# Designing a minibinder for a DUF4806 domain-containing protein

The target is a DUF4806 domain-containing protein from Aedini.

Target sequence: MFRSVPGFRFPLKTAEDIEDLERSARASATIRRQYIELLRKARRLVEKPSFAFLKLFSDASLLDYNYSGRCNFSGTQKKAMKDYKIFAECIVEAWGGESYSIEELRQYLCNAITLVNNRKRGARFRKNQRSTRGDKK

Starting binder sequence: QFFSEEFLAELEDDLIDFLYEHLLAAGEEGDLEAAFAEARAMASRILQEVLSSVDEEEDEETVEEKVKEAARALLQ

Structure prediction before any mutation:
């Protein structure tokens, strides 16, 4: 059962929701613990951590983030997931027990961003394909 | 391979996204599937060439700079 973290509805929908969760988890040990419990529940629903992560964070919420915070090649500054407690410390605490190294968890976050970007690119392709056909397929 | 998998994956994904958006902006919108396939192919070639040219002791920032330079040169 997804008992929400008070003040939040998952999956988070915007970058602002992510920033609010980060502030709340930094300010409240209770919120931090509730979020870690939610991560554990989500983890049990799917086989891979990247999919568990994406049950809590919508594709749209993640578009301004990457792992490292490097500017993308267009010069747009991205927000560094590695610097957020909700992406670094909390995920390690929730999932980093006997099963996963810190390096593996970092890779799962990068994989989640790759999945989001592939879905974005695939959705653009599927939308144009439907527009150009004009009949059912 | 002397760089972490997450660094290389992030770098390749940024590169694909950059090349794909450039190909779309170049005005030939007739086949988005072909543009995406082209972007992936270009990204793979750039990354492979840069990684083959760097010393084992060069850091991630140097690799990133070389990839950025190669990508921008290709698009001019």
């Amino acid at each position: 059962m997804f008992r929400s973290v008070p003040g939040f509805r998952f999956p988070l929908k915007t970058a602002e929701d992510i920033e609010d969760l980060e502030r709340s988890a930094r300010a409240s040990a209770t919120i931090r613990r509730q979020y870690i419990e939610l991560l554990r529940k989500a983890r049990r629903l799917v086989e891979k951590p990247s999919f568990a992560f994406l049950k809590l964070f919508s594709d749209a919420s993640l578009l301004d983030y990457n792992y490292s915070g490097r500017c993308n090649f267009s010069g747009t500054q991205k927000k560094a997931m590695k610097d957020y407690k909700i992406f670094a410390e909390c995920i390690v605490e929730a999932w980093g027990g006997e099963s996963y190294s810190i390096e593996e968890l970092r890779q799962y976050l990068c994989n989640a961003i790759t999945l989001v970007n592939n879905r974005k690119r695939g959705a653009r392709f599927r939308k144009n394909q439907r527009s150009t056909r004009g009949d059912k397929k | 391979q002397f760089f972490s998998e997450e660094f290389l994956a992030e770098l390749e994904d940024d590169l694909i996204d950059f090349l794909y958006e450039h190909l779309l902006a170049a005005g030939e919108e007739g086949d988005l599937e072909a543009a995406f396939a082209e972007a992936r192919a270009m990204a793979s070639r750039i990354l492979q060439e840069v990684l083959s040219s760097v010393d084992e002791e060069e850091d991630e920032e140097t690799v990133e700079e070389k990839v950025k330079e190669a990508a921008r040169a290709l698009l001019q």

Every structure and outcome described here is a computer prediction, and binding has not been measured.

## D17N and E33G

The first variant removes negative charges from the binder, at Asp17 in helix 1 and Glu33 in helix 2. The starting design has no reliable placement on the target, so neither residue has known partners. The modelled interface deteriorates. The variant also lacks a dependable pose, leaving no contacts to explain the result, and both swaps are dropped.

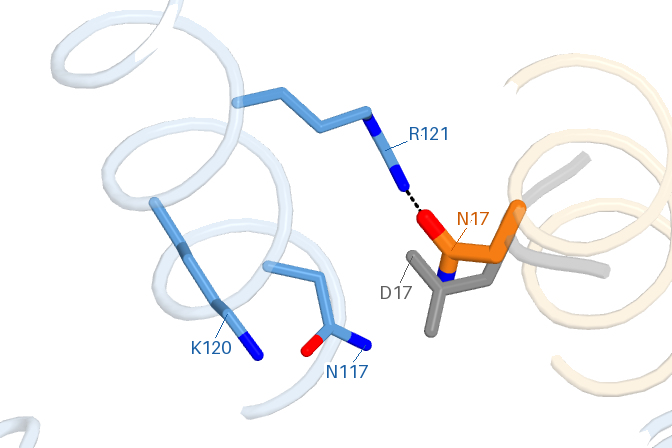
D17N near target Asn117, Lys120 and Arg121, with the old side chain in gray, the new one in orange and target residues in blue. In every panel, a dashed line is a polar contact in that particular model; the text counts only contacts that most of the models share.

## E5Q, F7Y and D13Q

In helix 1 of the still unplaced binder, Glu5 and Asp13 become neutral glutamines and Phe7 gains a hydroxyl. Together these swaps make the modelled interface deteriorate. The pose remains uncertain, so no cause can be identified, and the starting design stays the parent sequence.

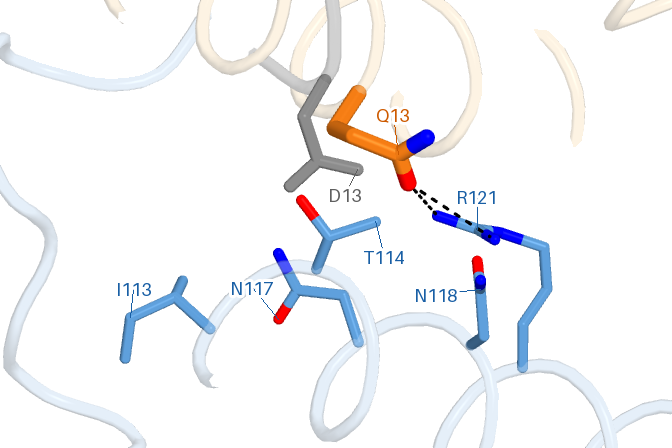
D13Q with target Ile113, Thr114, Asn117, Asn118 and Arg121.

## E5Q and E33D

E5Q returns, paired with a shortening of Glu33 that preserves its charge. Neither original residue has established contacts. The modelled interface is essentially unchanged. Gln5 only grazes target Gln107 and Asp33 finds no consistent partner, which suggests that neither adds much. The variant is set aside.

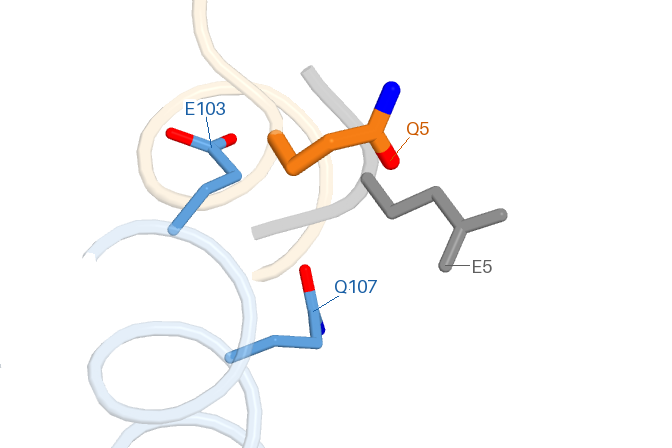
E5Q beside target Glu103 and Gln107.

## E64R

This swap reverses the charge of binder Glu64 in helix 3, whose surroundings on the target are so far undefined. The modelled interface improves greatly, and the variant becomes the parent sequence.

The binder now has a credible pose. Arg64 lies against target Arg70 and Phe73 and hydrogen-bonds to the backbone of Cys71. Arginine can pack with its long stem and flat tip while donating hydrogen bonds, which glutamate cannot donate. These gains apparently outweigh the nearby positive charge of Arg70.

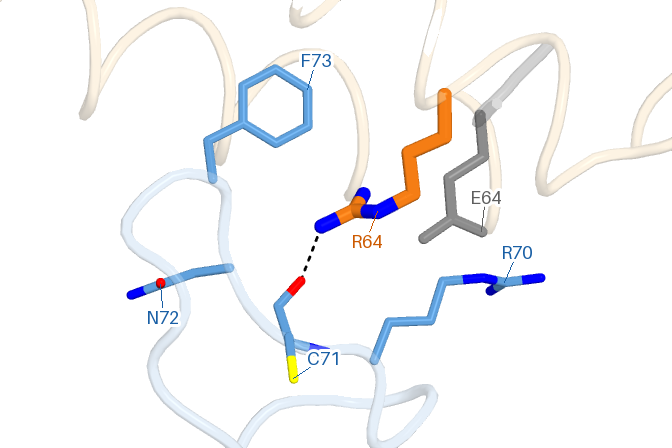
E64R with target Arg70, Cys71, Asn72 and Phe73.

## Y20F, L32A and K68L

Each binder helix receives a swap. Tyr20 in helix 1 rests on target Arg121, Leu32 in helix 2 meets Phe125, and Lys68 in helix 3 both touches Phe73 and hydrogen-bonds to its backbone. A large improvement in the modelled interface follows, and all three swaps are carried forward.

Phe20 contacts Arg121 and Arg124, while Ala32 sits against Arg124, Phe125 and Asn128. Leu68 keeps the packing on Phe73, whose backbone now hydrogen-bonds to binder Asp14 instead. A smaller residue at 32 may let the helices approach more closely, and leucine suits an aromatic neighbour, but the credit cannot be divided.

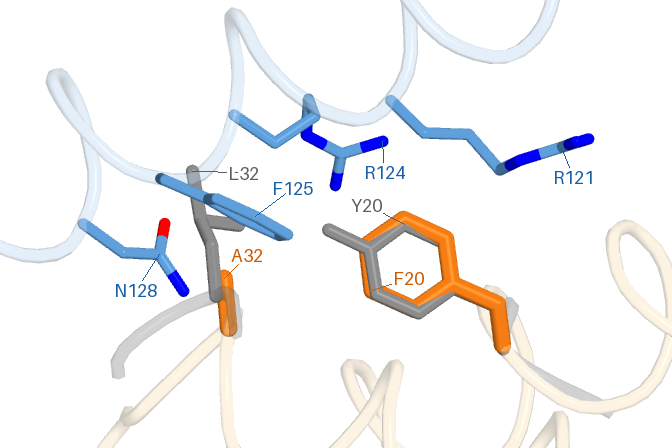
L32A and Y20F with target Arg121, Arg124, Phe125 and Asn128, the old binder superimposed on the new pose.

## E10N and A32M

Binder Glu10, in helix 1, touches target Asn66 and hydrogen-bonds to Ser68 and to the backbone of Tyr67 and Ser68. It becomes a shorter, neutral asparagine, while Ala32, next to Arg124, Phe125 and Asn128, grows into methionine. The modelled interface deteriorates sharply, and the variant is discarded.

No reliable pose survives. Asparagine may be unable to reproduce glutamate's hydrogen bonds to the loop, although crowding by Met32 could contribute.

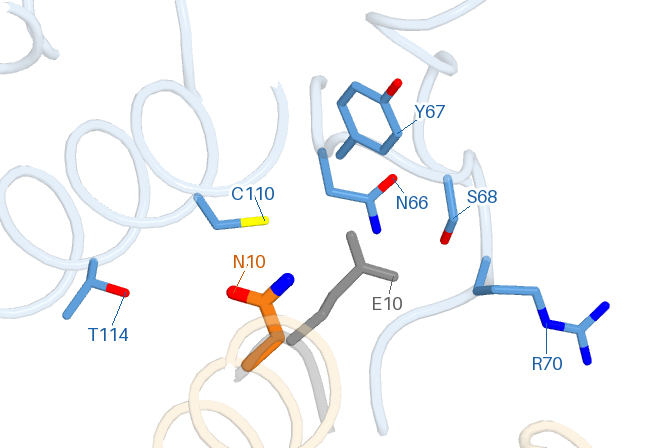
E10N with target Asn66, Tyr67, Ser68, Arg70, Cys110 and Thr114.

## A9I and R40K

Ala9 in binder helix 1 only brushes target Gln107, and Arg40 in helix 2 has no lasting partner on the target. With isoleucine and lysine in their places, the modelled interface improves, giving a new parent sequence.

Ile9 packs against Gln107 and Cys110, while binder Glu6 loses its contact with Cys110. Lys40 makes no consistent contact. Better filling of the space beside the target helix is the likelier explanation, though the swaps are not tested separately.

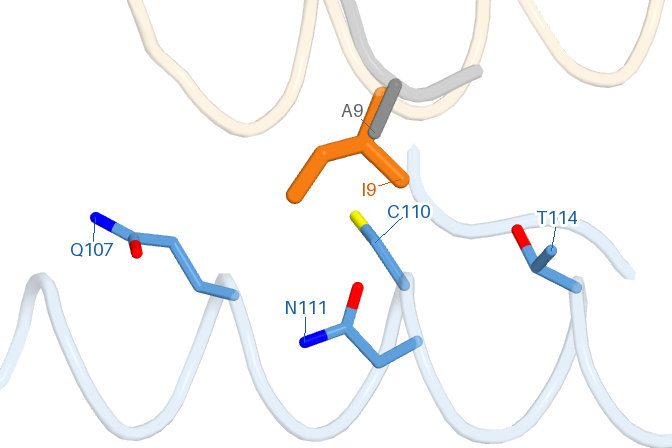
A9I facing target Gln107, Cys110, Asn111 and Thr114.

## E21D and E61D

Binder Glu21 in helix 1 forms a salt bridge with target Arg124, and Glu61 in helix 3 forms one with Arg70. Shortening both to aspartate causes the modelled interface to deteriorate, so the glutamates stay.

The salt bridges persist, but binder Ala32 loses Arg124 and Phe36 loses Phe125. The shorter acids may hold their partners only at the cost of nearby packing, and aspartate is also less favorable in a helix.

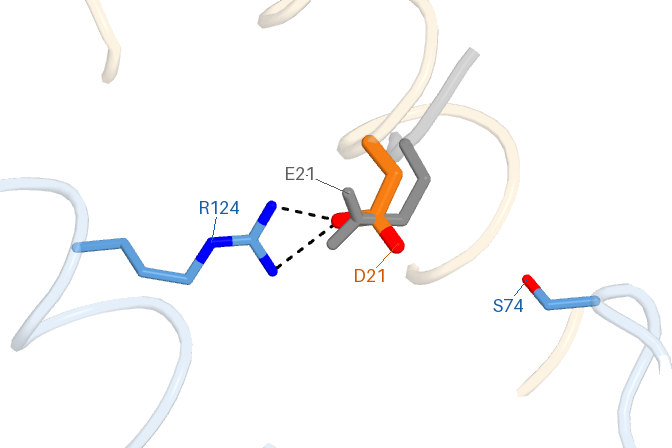
E21D with target Ser74 and Arg124.

## F36D

Phe36 in binder helix 2 lies against target Arg121 and Phe125. Replacing its ring with a small acid leaves the modelled interface about level, and the swap is not adopted.

Asp36 forms a salt bridge with Arg121, but binder Asp13 loses its own bridge to that arginine and packs on Asn117. Binder Lys40 also ends up near the like charge of Arg121. The new ion pair seems to replace existing interactions without adding to them.

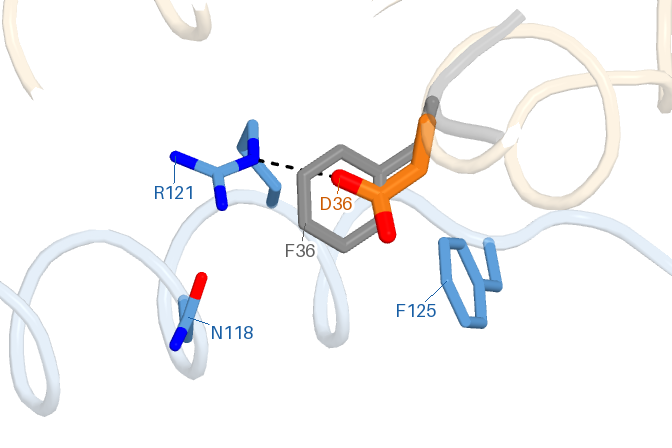
F36D among target Asn118, Arg121 and Phe125.

## L15Q

Binder Leu15, in helix 1, packs against target Phe73 and here becomes polar glutamine. The modelled interface deteriorates severely, and leucine is retained.

Gln15 still touches Phe73. Elsewhere, binder Glu6 loses its salt bridge with Arg106 and Ala32 loses Arg124, while Asp13 gains a backbone hydrogen bond with Arg121. An amide is costly to bury against a hydrophobic ring and may also unsettle the binder's own packing. Contact alone is a poor guide to fit.

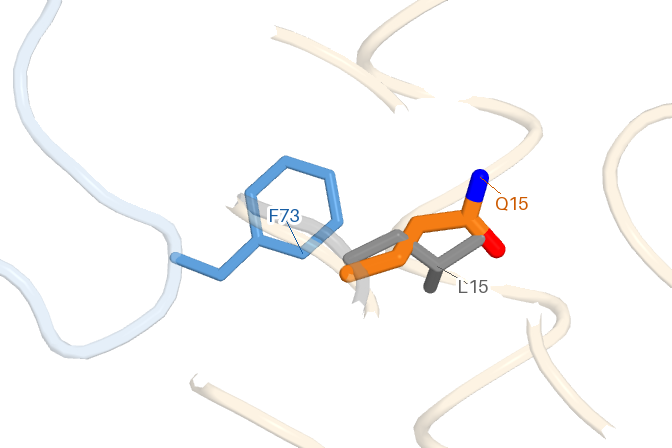
L15Q next to target Phe73.

## L15F, E33D and L68Q

Binder Leu15 and Leu68 both touch target Phe73, and Glu33 rests against Phe125. This variant enlarges the first, makes the second polar and shortens the third. The result is a steep deterioration of the modelled interface, and none of the swaps is kept.

Phe15 and Gln68 still meet Phe73, and Asp33 forms a salt bridge with target Arg126. Binder Phe20 and Leu24 gain contact with Phe125, Leu24 also reaches Asn128, and Ala32 loses Arg124. These contacts do not explain so large a decline. Extra bulk at 15 or polarity at 68 may spoil the fit around Phe73.

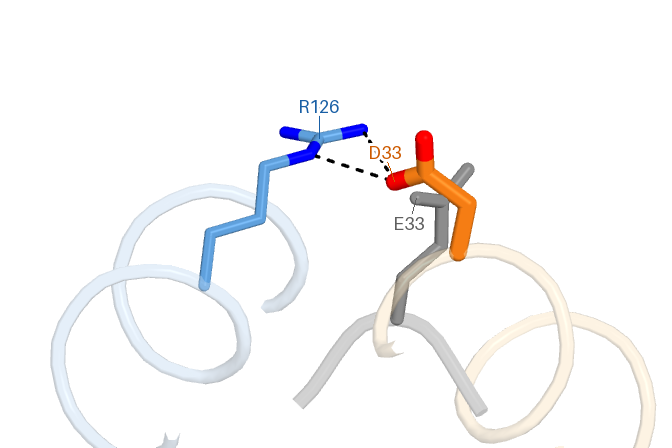
E33D with target Arg126, the old binder superimposed on the new pose.

## E5K

Glu5, near the start of binder helix 1, leans on target Gln107. Reversing its charge makes little difference to the modelled interface. Lys5 touches the same neutral residue, so this contact probably depends little on charge. The parent sequence stands.

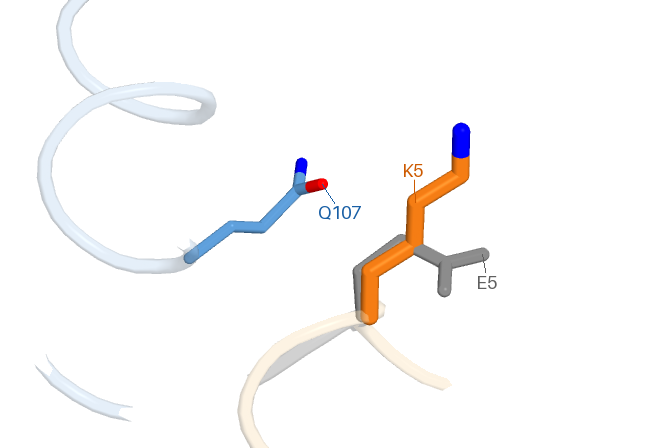
E5K beside target Gln107.

## I9S and R64A

Two binder side chains shrink: Ile9, which contacts target Gln107 and Cys110, and Arg64, which packs on Arg70 and Phe73 and hydrogen-bonds to the Cys71 backbone. The modelled interface deteriorates drastically, and the variant is rejected.

The binder no longer has a dependable placement. Losing Arg64 is the stronger suspect, since that residue first established the pose when position 9 was only an alanine. Ser9 may add to the damage.

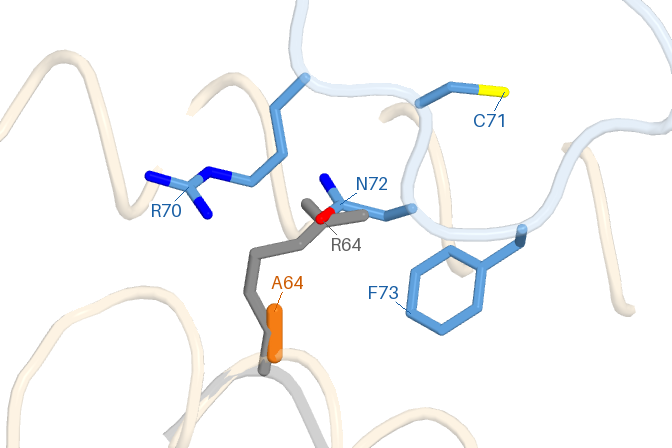
R64A with target Arg70, Cys71, Asn72 and Phe73.

## E10Q, D13S and E61D

Binder Glu10 engages the target loop from Asn66 to Ser68. Asp13 touches Thr114, hydrogen-bonds to Asn117 and pairs with Arg121, while Glu61 pairs with Arg70. Neutralizing the first two and shortening the third brings a large deterioration in the modelled interface, so all three swaps are dropped.

The pose again becomes uncertain. Asp61 has already proved compatible with a defined pose, which points toward the lost carboxylates at 10 and 13, without distinguishing between them.

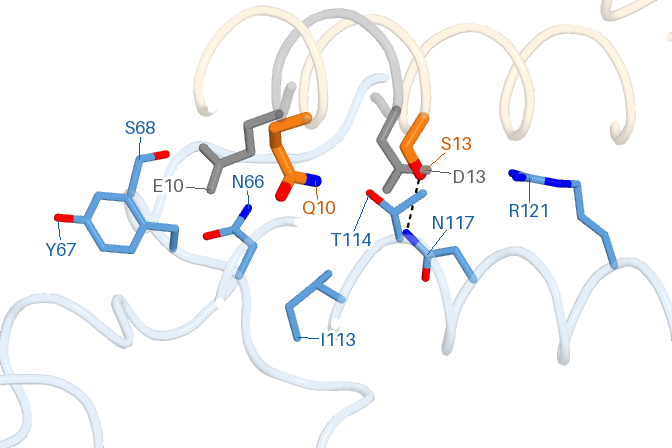
E10Q and D13S with target Asn66, Tyr67, Ser68, Ile113, Thr114, Asn117 and Arg121.

## F7W, A32F and F36E

Phe7 in binder helix 1 rests on target Arg70. In helix 2, Ala32 meets Arg124 and Phe125, and Phe36 meets Arg121 and Phe125. With larger side chains at 7 and 32 and an acid at 36, the modelled interface deteriorates, and the parent sequence is kept.

Trp7 stays on Arg70. Phe32 contacts Arg121, Gly122 and Phe125, while Glu36 hydrogen-bonds to Asn118 and pairs with Arg121. Binder Phe20 trades Arg124 for Phe125, Leu24 gains Phe125 and Asn128, and Glu33 loses Phe125. Bulk at 32 may force this rearrangement, though any of the swaps could be responsible.

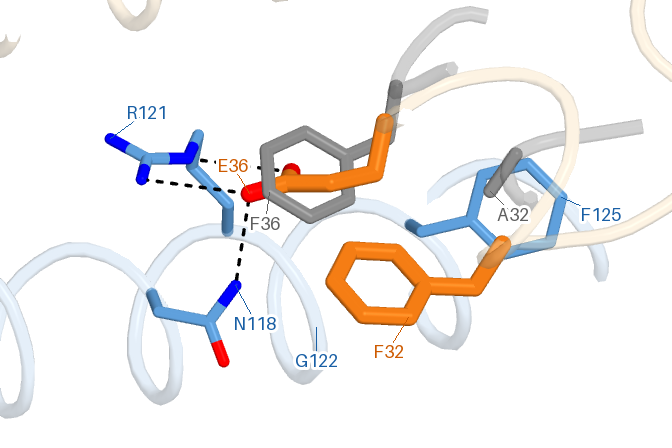
A32F and F36E with target Asn118, Arg121, Gly122 and Phe125, the old binder superimposed on the new pose.

## I16L

Ile16 in binder helix 1 makes only glancing contact with target Arg121. With leucine there, the modelled interface holds steady. Leu16 packs more fully against Arg121, apparently to little benefit, and the swap is not carried forward.

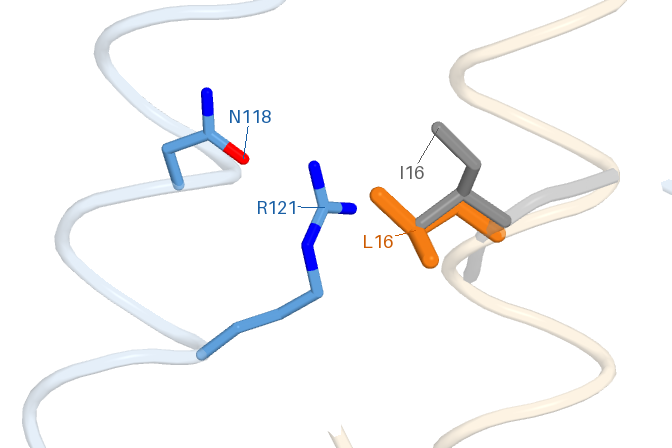
I16L near target Asn118 and Arg121.

## I16H

The same lightly engaged Ile16 now becomes histidine. The modelled interface neither improves nor deteriorates appreciably, so isoleucine stays. His16 lies against target Arg121, while binder Ala32 loses Arg124. Position 16 appears to tolerate quite different side chains.

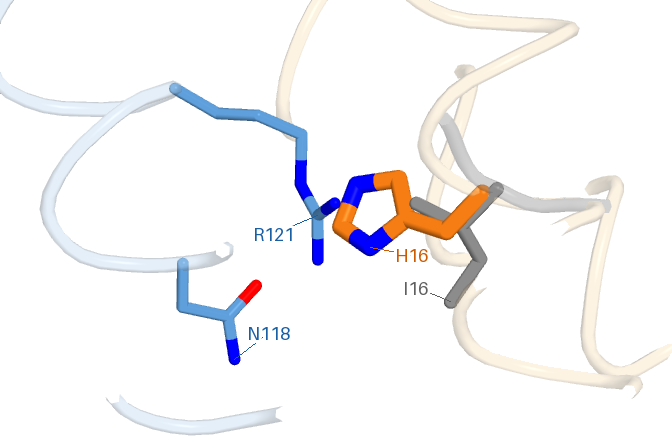
I16H near target Asn118 and Arg121.

## G30A

Gly30, in the loop between binder helices 1 and 2, just skims target Asn128. Adding a methyl group leaves the modelled interface much as it was. Ala30 has no consistent target contact, suggesting a peripheral position, and the swap is not adopted.

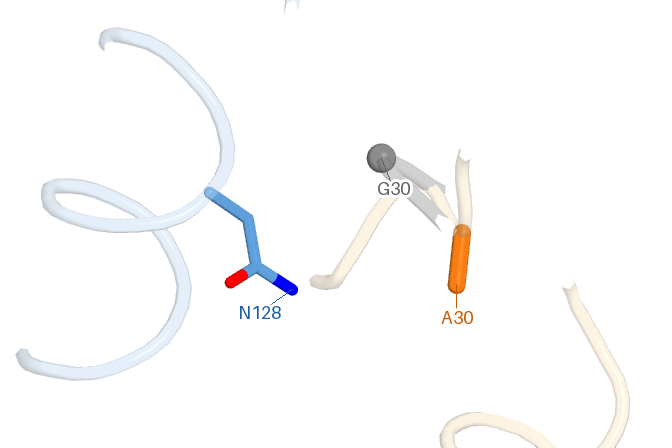
G30A near target Asn128.

## What the predictions favor against this target

The best design carries E64R, Y20F, L32A, K68L, A9I and R40K. Its modelled interface is greatly improved over the start and is predicted with confidence.

Final binder sequence: QFFSEEFLIELEDDLIDFLFEHLLAAGEEGDAEAAFAEAKAMASRILQEVLSSVDEEEDEETVREKVLEAARALLQ

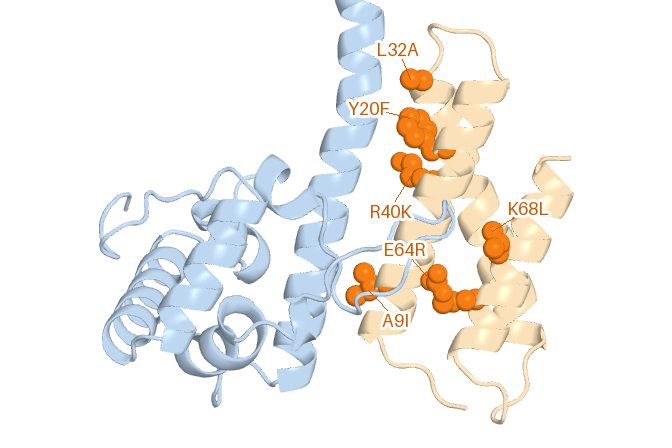
The final complex, with the target in pale blue, the binder in pale orange and side chains that differ from the start as orange spheres.

At the target loop spanning Asn66 to Phe73, the predictions favor hydrophobic packing combined with hydrogen bonds to the backbone. Binder Leu11, Leu15, Phe18, Val67 and Leu68 surround Phe73, while Glu10, Asp14 and Arg64 supply the hydrogen bonds. The clearest evidence, from single swaps, supports arginine at 64 and leucine at 15.

Along the target helix, the favored design places Ile9 against Gln107 and Cys110, Phe20 against Arg121 and Arg124, and a small Ala32 by Phe125. Binder acids meet the target's arginines: Glu6 with Arg106, Asp13 and Asp17 with Arg121, Glu21 with Arg124, and Glu60 and Glu61 with Arg70 in the loop. Positions 5, 16, 30 and 36 accept the single swaps tried with little predicted effect.

The predictions argue against glutamine at 15. With less certainty, because the swaps come in groups, they also disfavor neutralizing Glu10 or Asp13, shortening Glu21 and Glu61, shrinking Arg64 and enlarging Ala32. An added salt bridge or contact is no assurance of stronger predicted binding, especially when it displaces an existing one.